Shaping a minibinder against the phosphatase KdsC

The starting design was a 71-residue minibinder that laid two helices, and the loops between them, against a largely helical face of its target. That target was KdsC, the 3-deoxy-D-manno-octulosonate 8-phosphate phosphatase of Gammaproteobacteria. Every structure here, and every gain or loss in binding, was computed rather than measured.

The target sequence: MQNRIEKAKKIKLLILDVDGVLTDAKLYFDEQGKEYKAFNVRDGLGIKLLQKAGIEVAVISGRASKPVELRMEMLGIKLVYLGQLDKGEAFKDIIAKVGCTADQAAHVGDDLIDLPVLIQVGLAIAVQDASEFILPYVDWQTHLTGGHGAVREVCDFILQAQGKMDGLVESFKKI

The starting binder: MTKEELERLARDLIEAAQILNNSPLLEPEPTKNEDGEEEVRATPKQQEIMDTIFILAMKAEALERRARRLQ

Co-folded model of the target and the binder:
């Protein structure tokens, strides 16, 4: 038995990488050469569902990006750490601000820069297309890839493990 | 509606939401704070577009659940 369900029951905080997790890690530019990010709508809805269920969401990225700043604001994510080469320090600051323990945090990552957080959290997660070299350090690898629903898959799993999905589903039966 | 009709409508709504989600209308519009530093704030226009995206996504997922209940 994988004990990831028992770990997910404890989660009060989900910490996300951006590139390769909320996105597919490709660079997109418009006709004027301005960078944009291709975010997944279902991931965004999953994040809002977690927040409605009382679970905090935070972001740590090694890159600074204006599209990411706007996306996080629109999602109501207040704990946003961009341009962070030392994600372990950002993690410690986040859990202190939230007032939770490391065992109550989950993290979704895709590459070696995520290891300082993955080795500390109570629920460590890799996306389907993550670097193979982080897999020994995660509790779970998603079925879906980064930018293509992997984050929504994690959101749904946590909500189901905590018994909170049924209440959220009831709110949608009105359609 | 049939299962297939519900599935088609849900796909169309998700596609519409995704088009809006990647729209140039949501591009960052940096401004200056009191210290002269650039900051990004959501405008009322951008907030309205994001609300619409979430409504479309929620309706699409409700249709998907209805379709799954039909055999």
């Amino acid at each position: 038995m994988q004990n990831r369900i028992e770990k997910a029951k404890k989660i009060k905080l989900l910490i996300l990488d951006v590139d390769g997790v909320l996105t597919d890690a490709k660079l997109y530019f418009d006709e004027q050469g301005k960078e944009y990010k291709a975010f997944n709508v279902r991931d965004g809805l999953g994040i809002k569902l977690l927040q409605k269920a009382g679970i905090e969401v935070a972001v740590i990225s090694g890159r600074a990006s204006k599209p990411v700043e706007l996306r996080m604001e629109m999602l109501g994510i207040k704990l946003v750490y961009l341009g962070q080469l030392d994600k372990g320090e950002a993690f410690k600051d986040i859990i202190a601000k939230v007032g939770c323990t490391a065992d109550q945090a989950a993290h979704v990552g895709d590459d070696l820069i995520d290891l300082p957080v993955l080795i500390q959290v109570g629920l460590a997660i890799a996306v389907q297309d993550a670097s193979e070299f982080i897999l020994p350090y995660v509790d779970w690898q998603t079925h879906l890839t980064g930018g293509h629903g992997a984050v929504r898959e994690v959101c749904d799993f946590i909500l189901q493990a905590q018994g909170k999905m049924d209440g959220l589903v009831e709110s949608f039966k009105k359609i | 509606m049939t299962k297939e009709e519900l599935e088609r409508l849900a796909r169309d709504l998700i596609e519409a939401a995704q088009i809006l989600n990647n729209s140039p209308l949501l591009e960052p519009e940096p401004t200056k704070n009191e210290d002269g530093e650039e900051e990004v704030r959501a405008t009322p226009k951008q907030q309205e577009i994001m609300d619409t995206i979430f409504i479309l996504a929620m309706k699409a997922e409700a249709l998907e659940r209805r379709a799954r209940r039909l055999q």

The binder's first helix rested on target Val41 and Arg42, with Gln18 and Asn21 supplying hydrogen bonds. Its loops lay along the target helix that carries Lys66, Leu70 and Met74. Its second helix covered target Leu45, Met74, Leu75 and Phe172 with nonpolar side chains, and paired Glu61 and Glu64 with target arginines. Each mutant was made from the running best, and its mutations were kept only if it ranked higher.

Met50Pro was evaluated first, and the predicted effect on binding was strongly unfavorable. The methionine, in the second helix, had rested against target Met74; with proline, no reliable bound arrangement emerged. Proline lacks the backbone hydrogen that a helix needs, so the damage probably went beyond the lost contact.

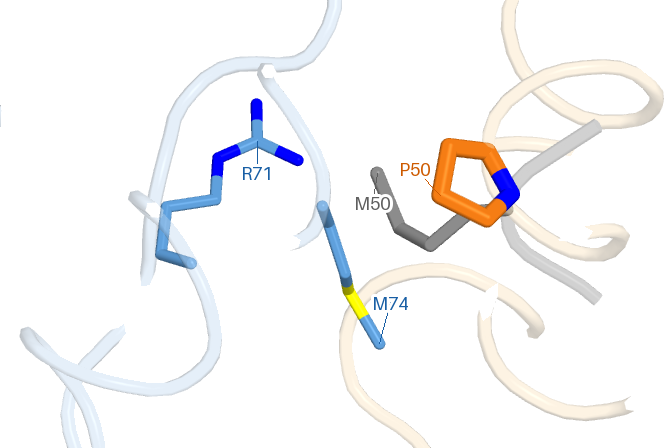
Met50Pro beside target Arg71 and Met74, with the old side chain in gray, the new one in orange and target residues in blue. Throughout, dashed lines are the polar contacts of just the one model drawn; the description keeps to bonds found in a majority of the models.

The next change was Gln18Val, and the computed verdict was severely destabilizing for binding. From the first helix, the glutamine had hydrogen-bonded to the backbone of target Phe39 and Val41. The mutant could not be placed with confidence, plausibly because valine's short, nonpolar side chain cannot make those bonds.

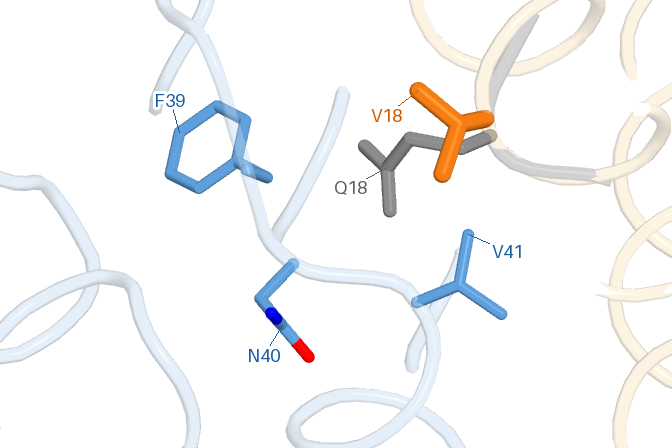
Gln18Val, laid onto the earlier design's pose, with target Phe39, Asn40 and Val41.

What Ala17Leu + Pro28Arg + Val40Phe did, basically, was cut predicted binding sharply. In the first helix, Leu17 only grazed target Val41, where alanine had fitted. In the loops, Arg28 kept target Leu70 but lost Lys66 and Pro67, while Phe40 lost Leu70. Compact side chains may have suited these surfaces better, though no single mutation could be blamed.

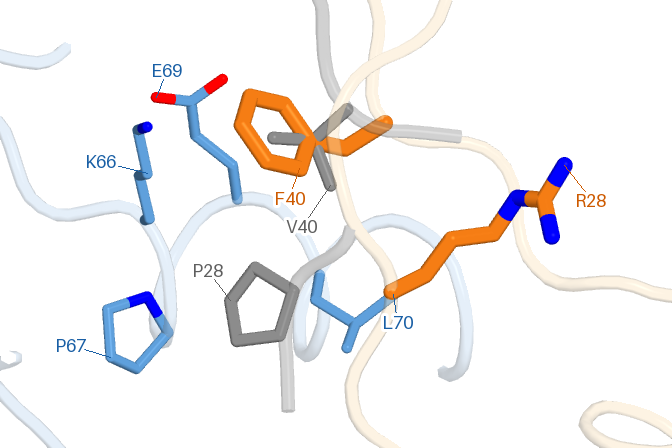
Val40Phe and Pro28Arg with target Lys66, Pro67, Glu69 and Leu70.

The Glu27Ala + Glu38Tyr + Gln47Glu mutant was expected to bind less avidly than the running best. Loop residue 27 gave up a salt bridge to target Lys34, along with an unfavorable closeness to Asp30. Strand residue 38 still only brushed target Lys66, and residue 47 lost its faint touch on Met74. The missing salt bridge may have outweighed the relief from repulsion.

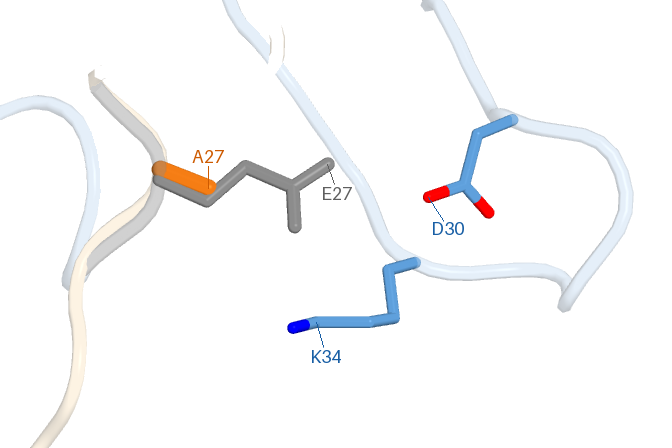
Glu27Ala with target Asp30 and Lys34.

For Asp12Ala + Ile14Arg + Arg65Glu, the modelled binding outlook was negative. Position 12 had no lasting contact either way. Arg14 still leaned on target Arg42 but now put like charges together, and Glu65 let go of target Phe172. Binder Gln18 also lost its backbone hydrogen bonds, perhaps because repulsion nudged the first helix.

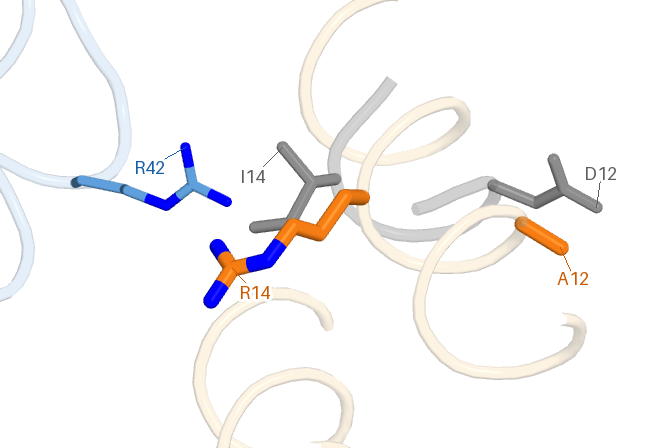
Ile14Arg and Asp12Ala with target Arg42.

When Ile14Tyr + Asn21Tyr + Met50Tyr was assessed, the prediction was strongly unfavorable. Ile14 had touched target Arg42, Met50 had touched Met74, and Asn21 had hydrogen-bonded to Arg71 and the Phe39 backbone. No trustworthy complex remained. The three large rings may have crowded the interface while removing the asparagine's bonds.

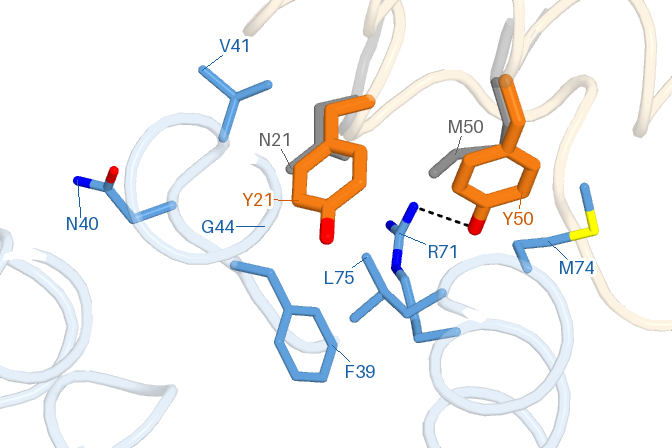
Asn21Tyr and Met50Tyr among target residues including Phe39, Val41, Arg71 and Met74.

For Glu38Ala + Ala62Tyr + Glu64Tyr, the computed verdict was a large loss of binding. Glu38 had scarcely reached the target and Ala62 had no regular partner, but Glu64 had formed a salt bridge with target Arg42. Losing that charge pair was a plausible cause, although the mutant's placement was too uncertain to check.

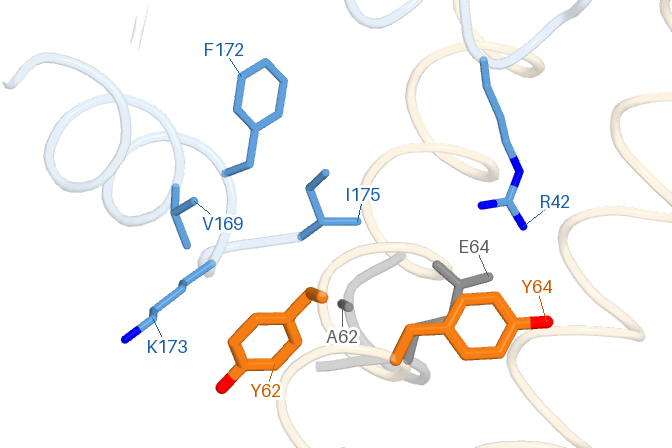
Ala62Tyr and Glu64Tyr with target Arg42, Val169, Phe172, Lys173 and Ile175.

What Ile14Met + Glu27Asp + Phe54Met did was boost predicted binding. Met14 reached target Val41 as well as Arg42. In the second helix, Met54 kept target Gly44 and traded Lys48 and Leu75 for Leu45, while binder Met50 picked up target Arg71. The shorter Asp27 lost both the bridge to target Lys34 and the closeness to Asp30. Flexible methionines may have followed the surface better, but the credit belonged to the set, which became the running best.

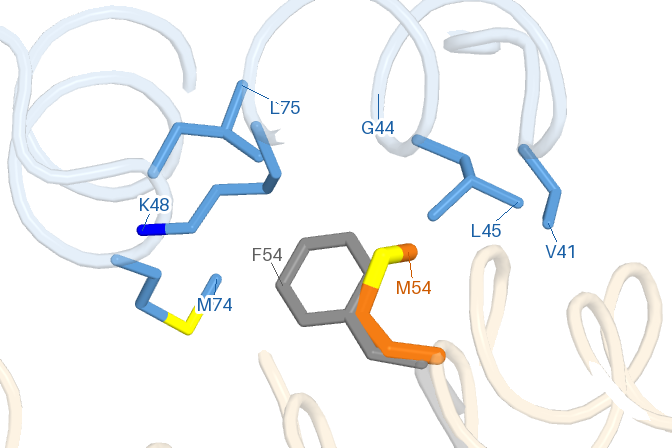
Phe54Met among target residues including Gly44, Leu45, Lys48 and Leu75.

The Asp27Pro mutant was predicted to bind far less avidly than that design. Both residues merely skimmed target Lys34 and Leu70, and the losses came elsewhere: binder Pro30, Gln46 and Met50 parted from target Lys66, Leu70 and Arg71, respectively. Proline's restricted backbone probably reshaped the loop, so even a residue with little contact could matter.

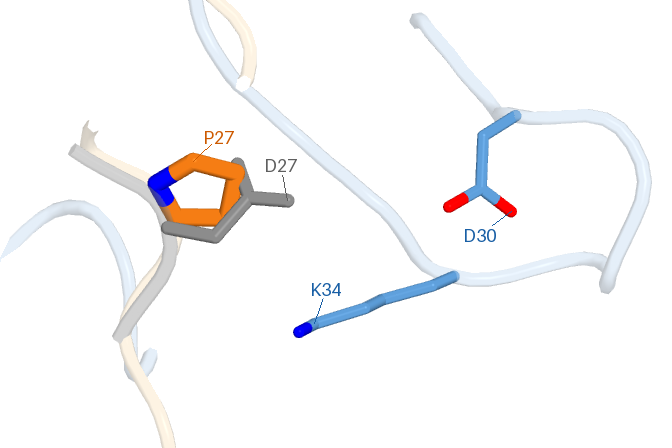
Asp27Pro with target Asp30 and Lys34.

For Gln47Met, the computed binding outlook was positive. Early in the second helix, glutamine had hardly reached target Met74, whereas methionine settled against it. Matching one nonpolar side chain with another apparently outweighed the loss of binder Gln18's hydrogen bond to target Val41. Met47 joined the running best.

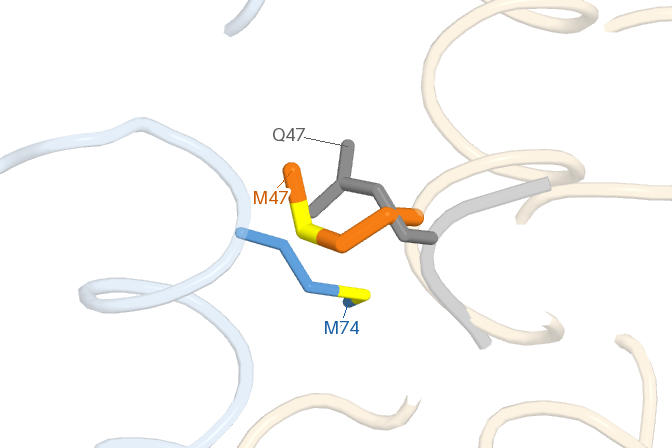
Gln47Met with target Met74.

Asp27Glu + Met54Trp + Arg65Glu was evaluated next, and the computed call was strongly unfavorable. Asp27 had formed a salt bridge to target Lys34 in the updated running best, and Glu27 did not keep it. Trp54 exchanged target Leu45 for Lys48 and Leu75, as the original phenylalanine had done, while residue 65 stayed on Val169. Binder Met50 lost target Arg71, and binder Arg69 came near the like charge of Lys173. This hinted, without proof, that a ring suited position 54 poorly.

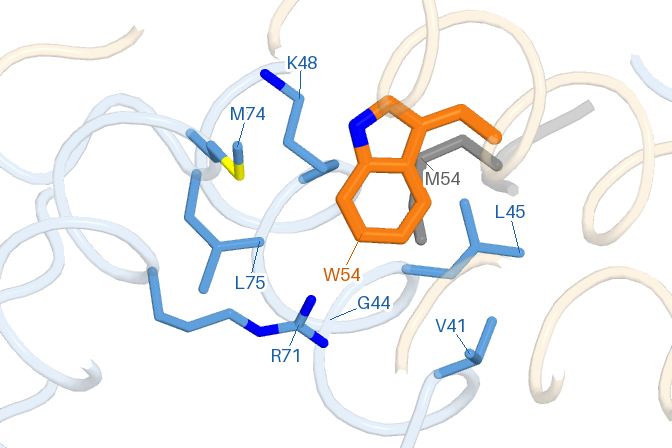
Met54Trp among target residues including Gly44, Leu45, Lys48 and Leu75.

The next change, Leu26Ile + Met58Leu + Glu61Thr, was predicted to destabilize binding severely. Leu26 had lain against target Met74, Met58 had covered Leu45, Phe172 and Ile175, and Glu61 had bridged Arg42 and Arg152. No dependable pose was found. Neutral threonine could not replace those salt bridges, making it a natural suspect, though the branched side chains at 26 and 58 may also have fitted badly.

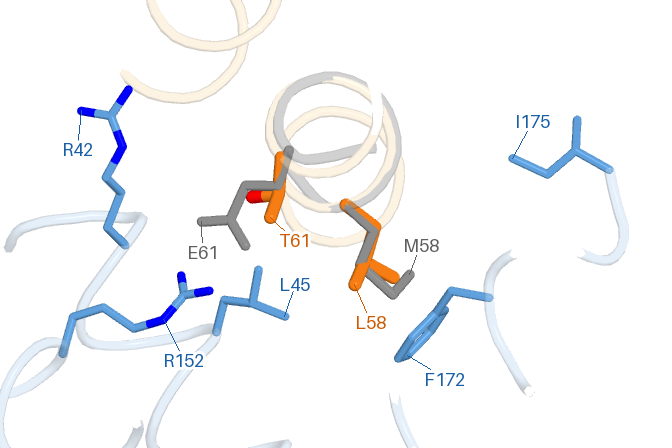
Met58Leu and Glu61Thr with target Arg42, Leu45, Arg152, Phe172 and Ile175.

Put simply, Leu26Lys greatly reduced modelled binding. This loop residue left target Met74 for Tyr36, and binder Met50 lost target Arg71. New hydrogen bonds from binder Gln18 and Lys59 did not make up the difference. A charged side chain was presumably a poor substitute for leucine beside the nonpolar Met74.

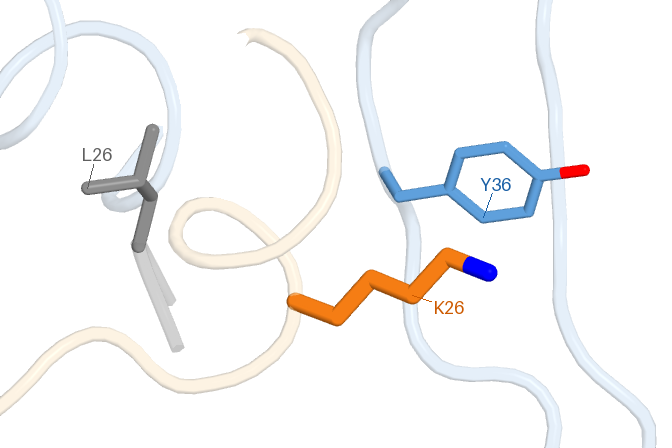
Leu26Lys with target Tyr36, the old binder laid onto the new pose.

The Asn21Trp + Ala57His + Glu64Asp mutant was expected to bind much less avidly than the running best, and it found no convincing position on the target. Tryptophan could hardly reproduce Asn21's hydrogen bonds to target Phe39 and Arg71. Histidine added bulk where Ala57 had just brushed target Val41 and Leu45, and aspartate shortened the reach toward Arg42. Any of these could have contributed.

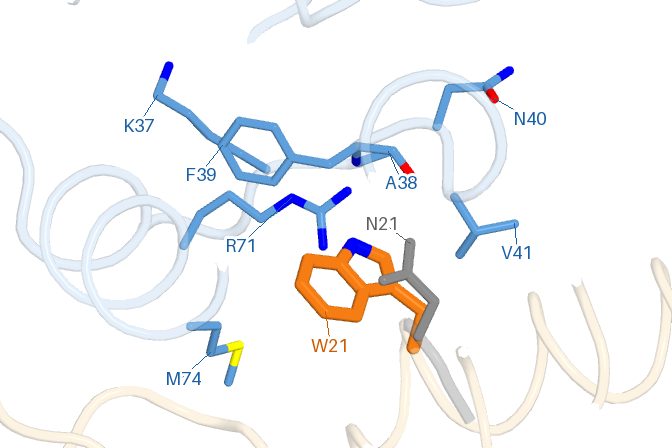
Asn21Trp among target residues including Phe39, Val41 and Arg71.

For Leu26Met + Ala57His, the predicted outlook was strongly negative. Leucine's contact with target Met74 and alanine's light touch on Val41 and Leu45 gave way to an unresolved complex. His57 had now appeared in two such mutants, suggesting little room at this point on the second helix, but it was never tested alone.

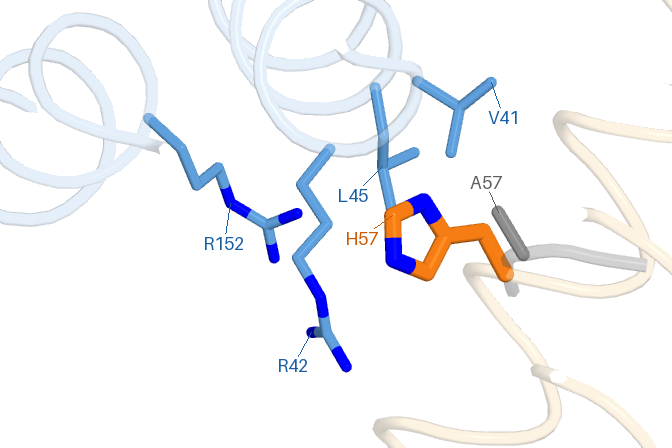
Ala57His with target Val41, Arg42, Leu45 and Arg152.

When Met50Phe + Arg69Ala was assessed, the predicted effect on binding was favorable. Phe50 kept target Met74 and Leu75 while dropping Arg71, and position 69 had no steady partner before or after. A rigid ring may have covered the nonpolar patch better, although removing a positive charge could also have helped. Both mutations passed into the running best.

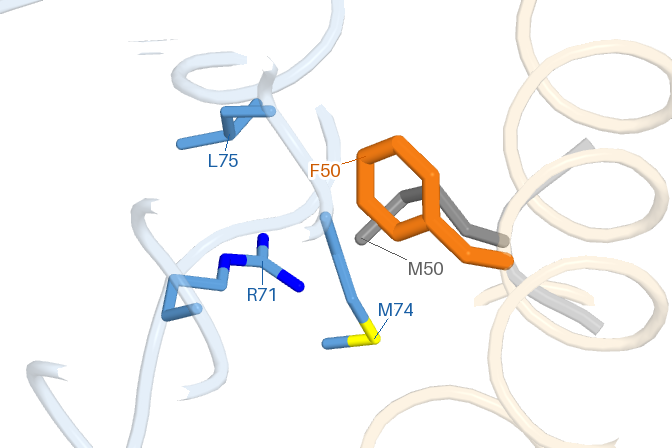
Met50Phe with target Arg71, Met74 and Leu75.

For Ala42Thr, the computed verdict was strongly destabilizing for binding. This loop alanine had touched target Glu73 and hydrogen-bonded to it through its own backbone. Threonine added contact with target Leu70 and Met74 but lost that bond, while binder Pro28 and Pro30 slipped off target Pro67 and Lys66. The branched side chain probably displaced the loop, costing more than its extra packing gained.

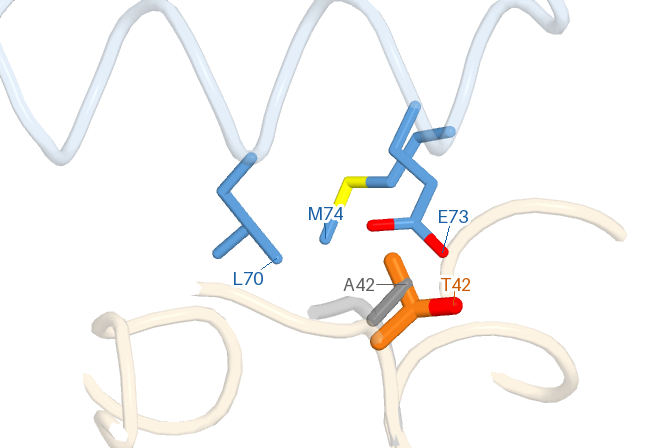
Ala42Thr with target Leu70, Glu73 and Met74.

The best design overall therefore carried Ile14Met + Glu27Asp + Gln47Met + Met50Phe + Phe54Met + Arg69Ala. It was predicted to bind far better than the start, with a confidently modelled interface.

Its sequence: MTKEELERLARDLMEAAQILNNSPLLDPEPTKNEDGEEEVRATPKQMEIFDTIMILAMKAEALERRARALQ

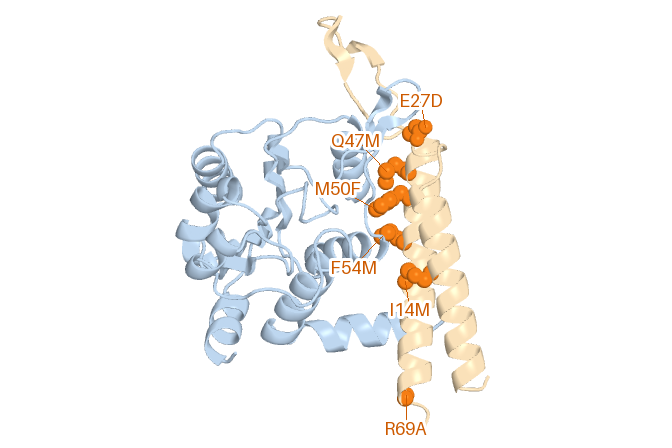
The whole final complex, with the target in pale blue, the binder in pale orange and the side chains that differ from the start as orange spheres.

So what did this target want from a binder? The predictions favored nonpolar cover for two neighboring patches. Around target Met74 and Leu75, that came from binder Leu26, Met47 and Phe50, with single mutations supporting the first two. Around target Val41, Leu45 and Phe172, it came from binder Ile53 and the flexible methionines at 14, 54 and 58.

The favored designs also kept their polar anchors: Gln18 beside target Val41, Asn21 bonded to target Phe39 and Arg71, and glutamates at 61 and 64 facing target Arg42, with Glu61 also reaching Arg152. Along the target helix from Lys66 to Glu73, they kept the binder's compact Pro28, Pro30, Val40 and Ala42.

The predictions argued most directly against proline at binder positions 27 and 50, valine at 18, lysine at 26 and threonine at 42. Less certainly, because these mutations came in groups, they discouraged a positive charge at 14, large rings at 21, 54 and 57, and replacing the glutamates that faced the target's arginines.